# Designing a minibinder for an enterococcal GHKL domain

The target is a GHKL domain-containing protein from Enterococcus, possibly just one domain of it. The binding site spans the exposed edge of a β-sheet and the neighbouring helices and loops.

Target sequence: MVLIKSMNYSGLKDYSLEAIDDARHNPLKRIGDPAVRGLFYHFMEKANQSGVSYDIQVLNIINNIKADYIDVLRLLSIALNNAIEHCDKTRKEVPVSITINQTNERFYFKIENPADMSSTSLSKLMKRGSSMKKNGGLGLYNFSKITDKYLNANYGIKYLKRTKMFVLELAIYEKSISKIV

Starting minibinder, 69 residues: MTEADAELRRRGWRIDPDGSYYSPDDDPEAFKNPEAQIRKLERRLAQTDDPEERAKLERAIARLRAKLA

A model of the two together, with the target as the first chain:
């Protein structure tokens, strides 16, 4: 595992994106797919505009996820937008924390954000057709429906009241558990 | 228990006394646990009316149960 220190990209606004992409210390360079990498650049732009701090760790080179390409983009887009939309901005010292990794066994994605959530707020996020923004925001209901298409995909969602952290995890495995000998 | 809490529990969510919430399969590492996978597939089966999807889910559940030793 190569550990790359996460960077606060808000301080790099004056650098060209090409110079950042060439930098040895750019964690997004390890994401091989340009569209997926573009989602993270869009997330960083939205987070900066919204006053949301973030920490991104890419633990291995990301390549060849075993699911439909568009579905992967949708899943990641939903998760990234959810974190910004529901981030507790009064806790500026607690960043949105993203971990992404691919091994021979699986693709793994985790996102954590500070949040002040009640059971009513979480139920609303999981309702069909609820809480869609005018710009086409997607709810966690849609996230669950997409993952349910895959026998080789699992997700976990939790809210930890003690730390007031919302956590979403996604794993997409190379093989379905039902097909493993 | 609130109305929202009751709905979450009906959907299989766990709600702790301290107010924490966990999705029914809150550990994506649970993929290695056949019993957790069976629970996930049974929930999908309860929500699926399409005969082809139901047959697919039933076959997957049967294979997982056969592997429980």
């Amino acid at each position: 595992m190569v550990l790359i220190k996460s960077m606060n990209y808000s301080g790099l606004k004056d650098y060209s994106l090409e110079a950042i992409d060439d930098a040895r210390h750019n964690p997004l360079k390890r994401i091989g797919d340009p569209a997926v990498r573009g989602l993270f650049y869009h997330f960083m732009e939205k987070a900066n505009q919204s006053g949301v701090s973030y920490d991104i760790q890419v633990l291995n080179i990301i390549n060849n996820i075993k699911a439909d390409y568009i579905d992967v983009l949708r899943l990641l887009s939903i998760a990234l937008n959810n974190a910004i939309e529901h981030c507790d901005k009064t806790r500026k010292e607690v960043p949105v924390s993203i971990t992404i990794n691919q091994t021979n066994e699986r693709f793994y994605f985790k996102i954590e954000n500070p949040a002040d959530m009640s059971s009513t707020s979480l139920s609303k996020l999981m309702k069909r057709g609820s809480s869609m923004k005018k710009n086409g925001g997607l709810g966690l209901y849609n996230f669950s429906k997409i993952t349910d298409k895959y026998l080789n995909a699992n997700y976990g969602i939790k809210y930890l009241k003690r730390t007031k952290m919302f956590v979403l995890e996604l794993a997409i495995y190379e093989k379905s558990i039902s097909k493993i000998v | 228990m609130t109305e929202a809490d009751a709905e979450l529990r009906r959907r299989g969510w766990r709600i702790d006394p301290d107010g924490s919430y966990y999705s029914p399969d809150d550990d994506p590492e649970a993929f290695k646990n056949p019993e957790a996978q069976i629970r996930k597939l049974e929930r999908r089966l309860a929500q699926t009316d399409d005969p082809e999807e139901r047959a697919k889910l039933e076959r997957a559940i049967a294979r997982l149960r056969a592997k429980l030793a």

The structures and binding outcomes here all come from computer prediction, not from experiments. Each variant is built on the baseline, the best design so far, and compared with it. Residues belong to the binder unless marked as the target's.

## 1. D26E

Loop residue D26 only grazes target G156, I157 and E169. Is D26E predicted to improve on the baseline's affinity?

Prediction: No, affinity is about equal, and the baseline stays. The longer acid also just skims the surface, apparently finding no partner.

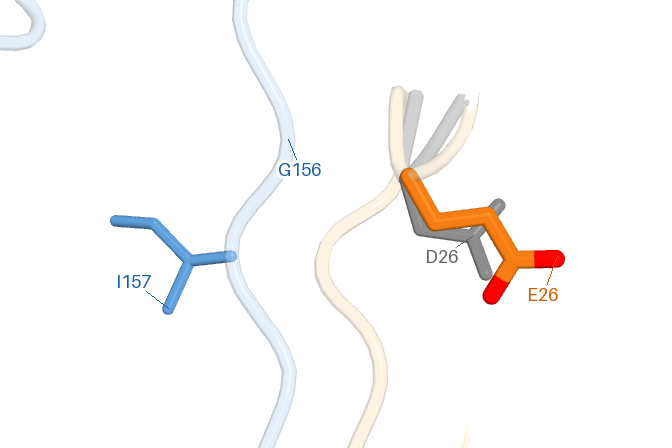
D26E near target G156 and I157, with the old side chain gray, the new one orange and target residues blue. Only one of the repeated predictions is pictured each time, with dashes for its possible hydrogen bonds; a bond that most other predictions lack is treated as absent in the text.

## 2. E7W, Y22H and F31Y

E7, in helix 1, brushes target S123. Strand residue Y22 lies against target K158 and L160, and F31, in helix 2, against target N152, Y173, S176, I177 and I180. Is this variant modelled as a stronger or weaker binder?

Prediction: Stronger, and all three changes carry forward. W7 covers target S123, M126 and K127, H22 keeps target K158, and Y31 meets target L151, N152, Y173 and I177. D26 gains a salt bridge to target K158. Tryptophan's broad ring plausibly buries more surface, though no change is isolated.

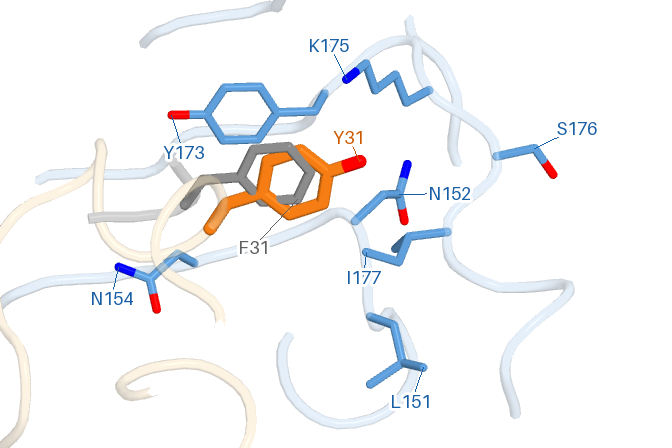
F31Y among target L151, N152, Y173 and I177.

## 3. A4Q, Y31F and R44M

A4, in helix 1, touches target S119 and T120, and Y31 sits by target Y173 and I177. R44, in helix 3, hydrogen-bonds to the backbone of target D148. Would these changes make the binder better?

Prediction: Probably not; it looks unchanged, so none is kept. Q4 meets target T120 and S123, F31 retains target Y173 and I177, and M44 rests on target L151. A new salt bridge from R43 to target D148 may compensate for losing R44.

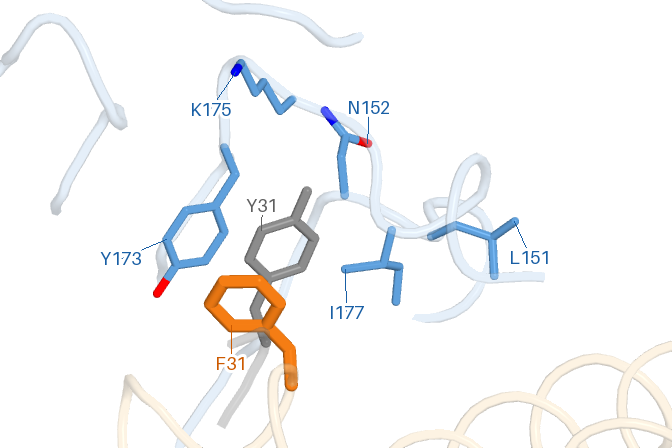
Y31F beside target Y173 and I177.

## 4. S23I, P28N and R63K

Loop residue S23 hydrogen-bonds to the backbone of target I157. P28, in helix 2, contacts target Y108, E169 and Y173, while R63, in helix 4, grazes target V181. Do these changes raise the expected affinity?

Prediction: No, affinity is far poorer, and no reliable binding pose emerges. Losing serine's hydroxyl or proline's rigidity could be responsible, but there are no dependable contacts to check.

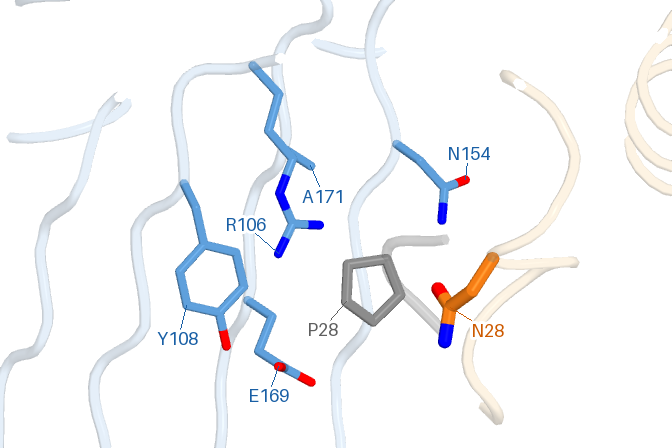
P28N, overlaid on the earlier design's pose, near target Y108, E169 and A171.

## 5. K40A

K40, in helix 3, hydrogen-bonds to the backbone of target A153. Is K40A predicted to bind more strongly or more weakly?

Prediction: Much more weakly. Alanine scarcely reaches target N154, and D26 loses its salt bridge. Lysine's long reach and amino group probably anchor this helix to the target backbone.

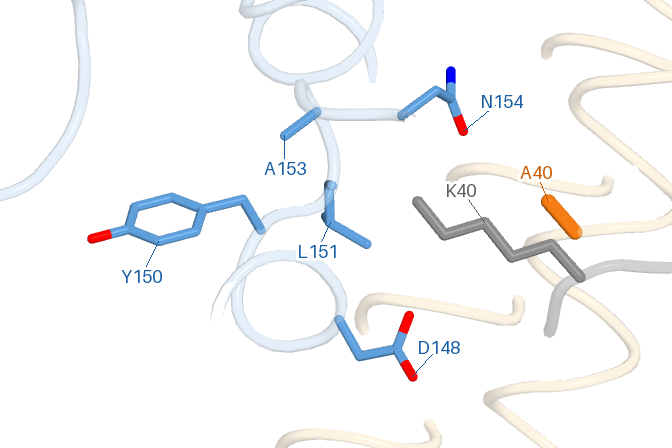
K40A near target A153 and N154.

## 6. L41F

L41, in helix 3, rests on target L151. Would L41F improve the binder?

Prediction: Probably, yes, and it becomes the baseline. F41 touches the same leucine, perhaps covering it more fully. R44 gains a salt bridge to target D148 and a hydrogen bond to the backbone of target Y150, and K56 bonds to the backbone of target K149. The gain comes despite D26 losing its salt bridge.

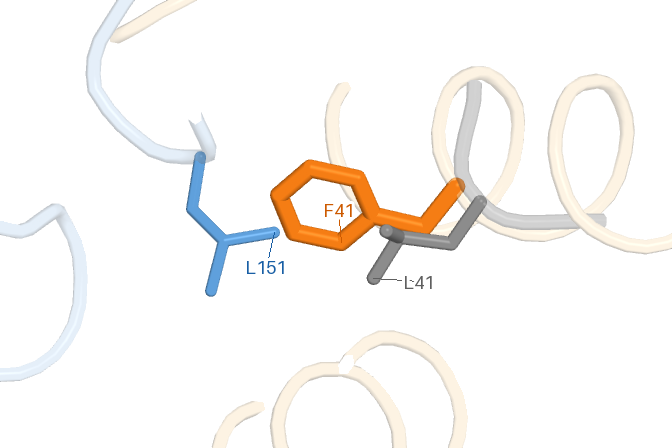
L41F against target L151.

## 7. H22Q, S23F and Y31W

H22 touches target K158, and S23 bonds to target I157. Y31 now nestles among target N152, N154, Y173, I177 and I180, bonding to the backbone of target K175 and I177. Do these changes give better computed affinity?

Prediction: No, far poorer affinity. Q22 keeps its contact. F23 meets target Y155 and keeps the backbone pairing but loses serine's side-chain bond, while W31 loses tyrosine's hydrogen bonds. Either missing hydroxyl could matter.

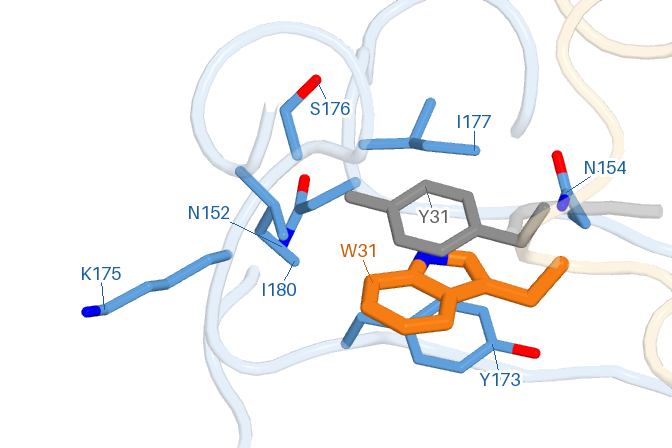
Y31W beside target Y173, I177 and I180.

## 8. S20D

Strand residue S20 hydrogen-bonds to the backbone of target K161. Is S20D expected to be a stronger or weaker binder?

Prediction: Neither; it is about on par and is not kept. Aspartate preserves the bond and touches target L160, suggesting that either small polar residue serves here.

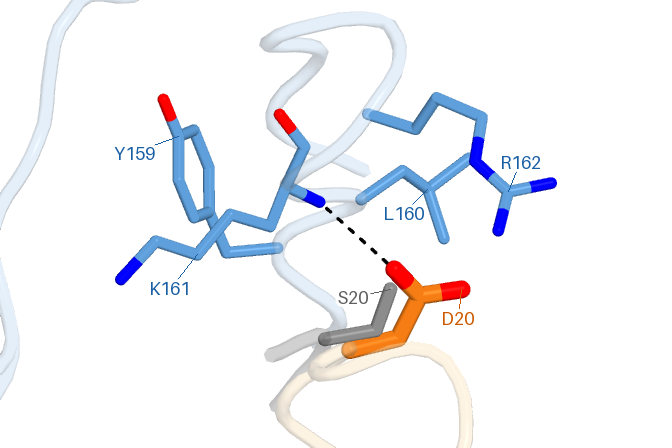
S20D near target L160 and K161.

## 9. P24Y

Loop residue P24 makes only glancing contact with target Y155. Would P24Y make the binder better?

Prediction: Probably not; it looks far worse. Tyrosine gains no real contact, and Y31 loses its hold on target N152, N154 and K175. Proline may shape the loop that positions helix 2.

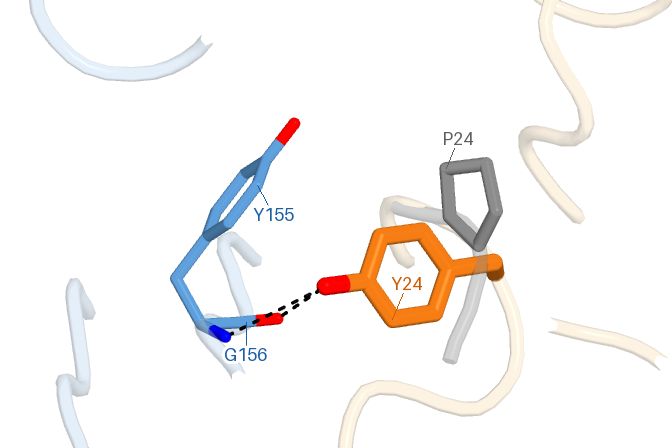
P24Y near target Y155 and G156.

## 10. Q37M

Q37, in helix 3, lies against target I177. Does Q37M improve the predicted affinity?

Prediction: No, affinity is about equal, and Q37 stays. Methionine adds contact with target N154 as Y31 loses it, so the gain and loss may cancel.

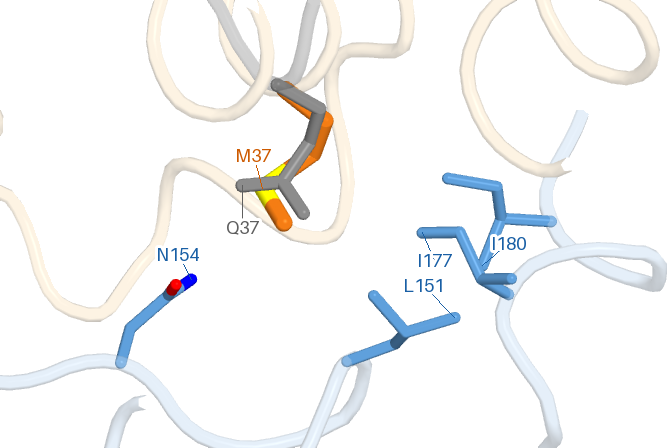
Q37M near target N154 and I177.

## 11. Y31W, E53R and L57A

Y31 bonds to the backbone of target K175 and I177. In helix 4, E53 grazes target D148 and L57 grazes target L151. Is this variant modelled as stronger or weaker?

Prediction: Weaker. R53 forms a salt bridge to target D148 and hydrogen bonds to target Y141 and S144, while A57 makes no lasting contact. W31 moves toward target Y155, G156 and E169, and R44 and K56 lose backbone bonds. The new contacts apparently fail to replace the old anchors.

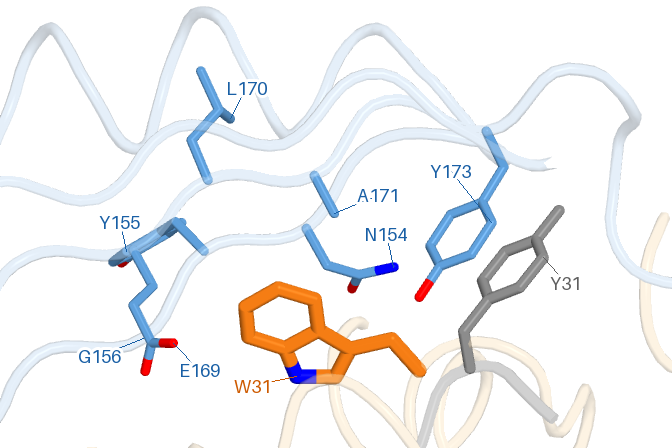
Y31W among target Y155, G156, E169 and Y173.

## 12. R44V and A60E

R44 forms a salt bridge with target D148 and bonds to the backbone of target D148, Y150 and A153. A60, in helix 4, touches target L151. Would this pair improve the binder?

Prediction: Probably not; it looks worse. V44 merely touches target D148, and E60 puts a charge against the target's leucine. R43 takes over the salt bridge, as in variant 3, so short valine or the poorly matched glutamate may explain the difference.

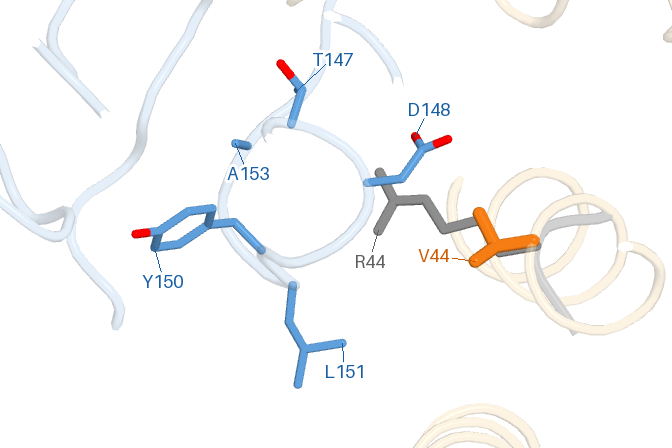
R44V near target D148, Y150 and A153.

## 13. Y21T and D27R

Strand residue Y21 touches target S119, L122 and Y159, pairing backbones with the last. Loop residue D27 brushes target N154. Do these changes give better expected affinity?

Prediction: Yes, better affinity, and both carry forward. T21 keeps the pairing and target L122, while R27 still only brushes target N154. D26 regains its salt bridge, and P28 reaches target A171. Threonine's preference for strands may help, as may removing an acid near target E169.

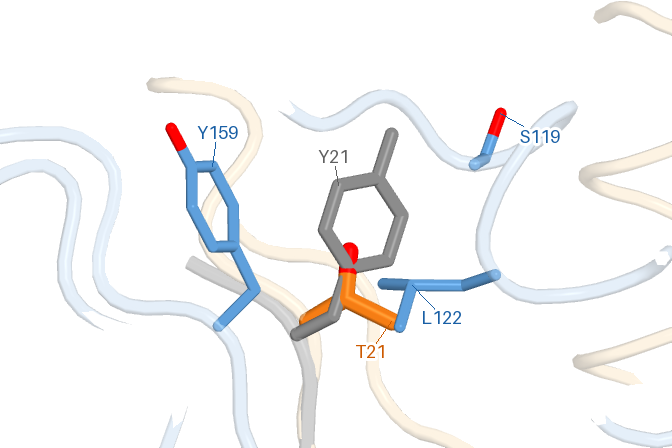
Y21T beside target S119, L122 and Y159.

## 14. W7M and S20I

W7 covers target S123, M126 and K127, and S20 bonds to target K161. Is this variant predicted to be stronger or weaker?

Prediction: Weaker. M7 scarcely touches target S123. I20 contacts target S118, S119, L122 and K161 and takes over T21's pairing with target Y159. The lost ring, the slipped strand or both may be to blame.

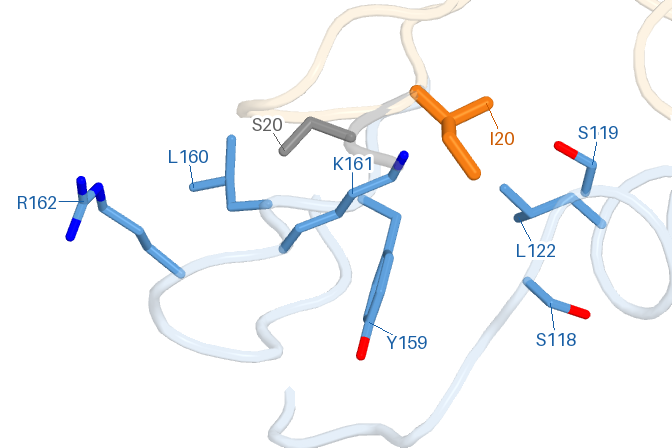
S20I among target S119, L122, Y159 and K161.

## 15. S20D, T21Y and R27M

S20 bonds to target K161, T21 pairs with target Y159, and R27 grazes target N154. Would these changes make the binder better?

Prediction: Probably not; it looks far worse. D20 and Y21 make their earlier contacts. M27 settles against target K158, which D26 loses, and E29 loses its salt bridge to target R106. Since S20D alone was neutral earlier, suspicion falls on the other two changes.

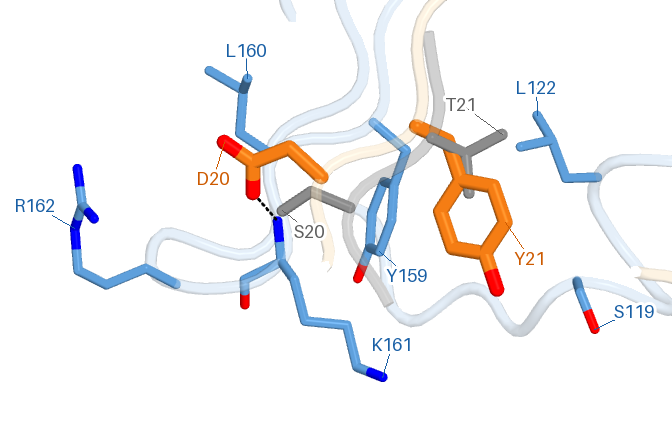
T21Y and S20D along target Y159, L160 and K161.

## 16. W13F, D26E and R27I

Loop residue W13 lies against target M126 and I157. D26 forms a salt bridge with target K158, and R27 skims target N154. Is the computed affinity better with these changes?

Prediction: No, it is far poorer. F13 loses target M126, and E26 loses the salt bridge. I27 contacts target Y108, N154, Y155 and E169 to A171, while P28 loses its contacts there. Isoleucine may be pulling the loop out of position.

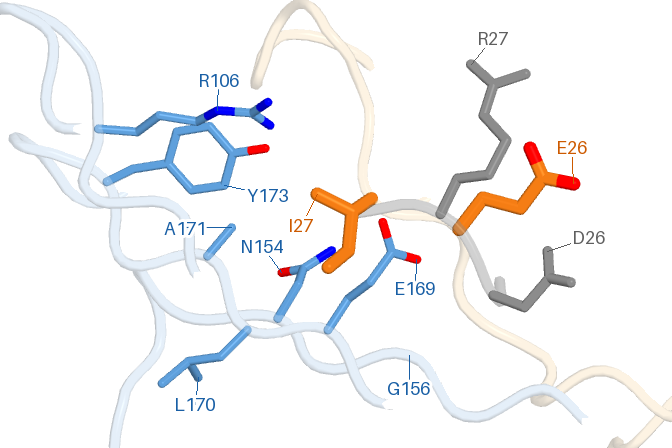
R27I and D26E near target N154, E169 and A171.

## 17. R27M, E29K and Y31M

R27 brushes target N154. In helix 2, E29 pairs with target R106, and Y31 bonds to target K175 and I177. Is this variant expected to bind more strongly or more weakly?

Prediction: Far more weakly, and the pose shifts. M27 lies on the target's sheet around N154 and E169, K29 only grazes target Y173, and M31 meets target L151, N152 and Y173 without tyrosine's hydrogen bonds. The salt bridges of D26, E29 and K32 disappear. Charge reversal beside target R106 plausibly contributes.

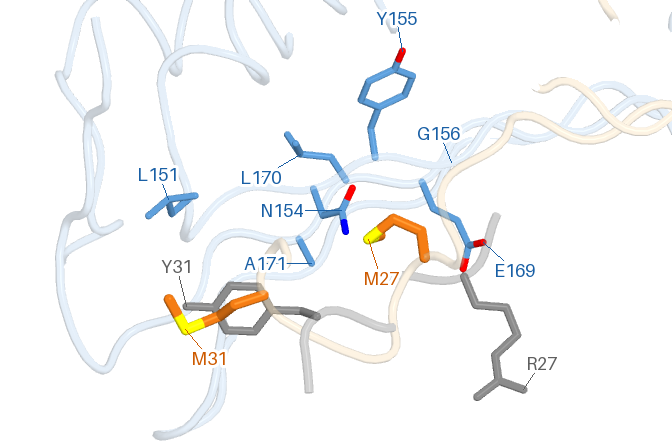
Y31M and R27M near target L151, N154 and E169.

## What the predictions favor

The best design is variant 13, which carries E7W, Y21T, Y22H, D27R, F31Y and L41F. It is predicted to bind far better than the start, with a confidently modelled interface.

Final sequence: MTEADAWLRRRGWRIDPDGSTHSPDDRPEAYKNPEAQIRKFERRLAQTDDPEERAKLERAIARLRAKLA

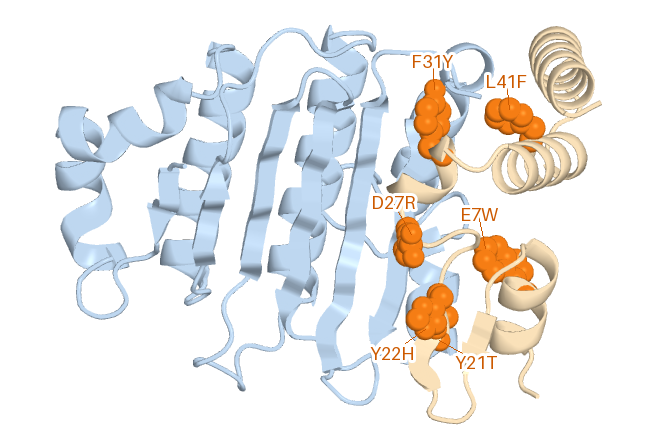
The final complex, with the target pale blue, the binder pale orange and side chains that differ from the start as orange spheres.

The predictions favor a binder that extends the target's sheet, with T21 and S23 paired to target Y159 and I157 and a small polar residue at 20. Aromatic side chains suit the flanking patches: W7 and W13 at target M126, F41 on target L151, and tyrosine at 31, where phenylalanine also seems tolerated, by target Y173 and I177.

Long basic side chains suit the target's backbone from D148 to A153, most clearly K40, with R44 less certain. The acids D26 and E29 complement target K158 and R106.

The clearest changes to avoid are trimming K40 to alanine and replacing P24 with tyrosine. Hydrophobic residues at 23 or 27, and tryptophan or methionine at 31, also accompany poorer predictions, though always alongside other changes. Extra contacts seem to offer little when they displace existing hydrogen bonds and salt bridges.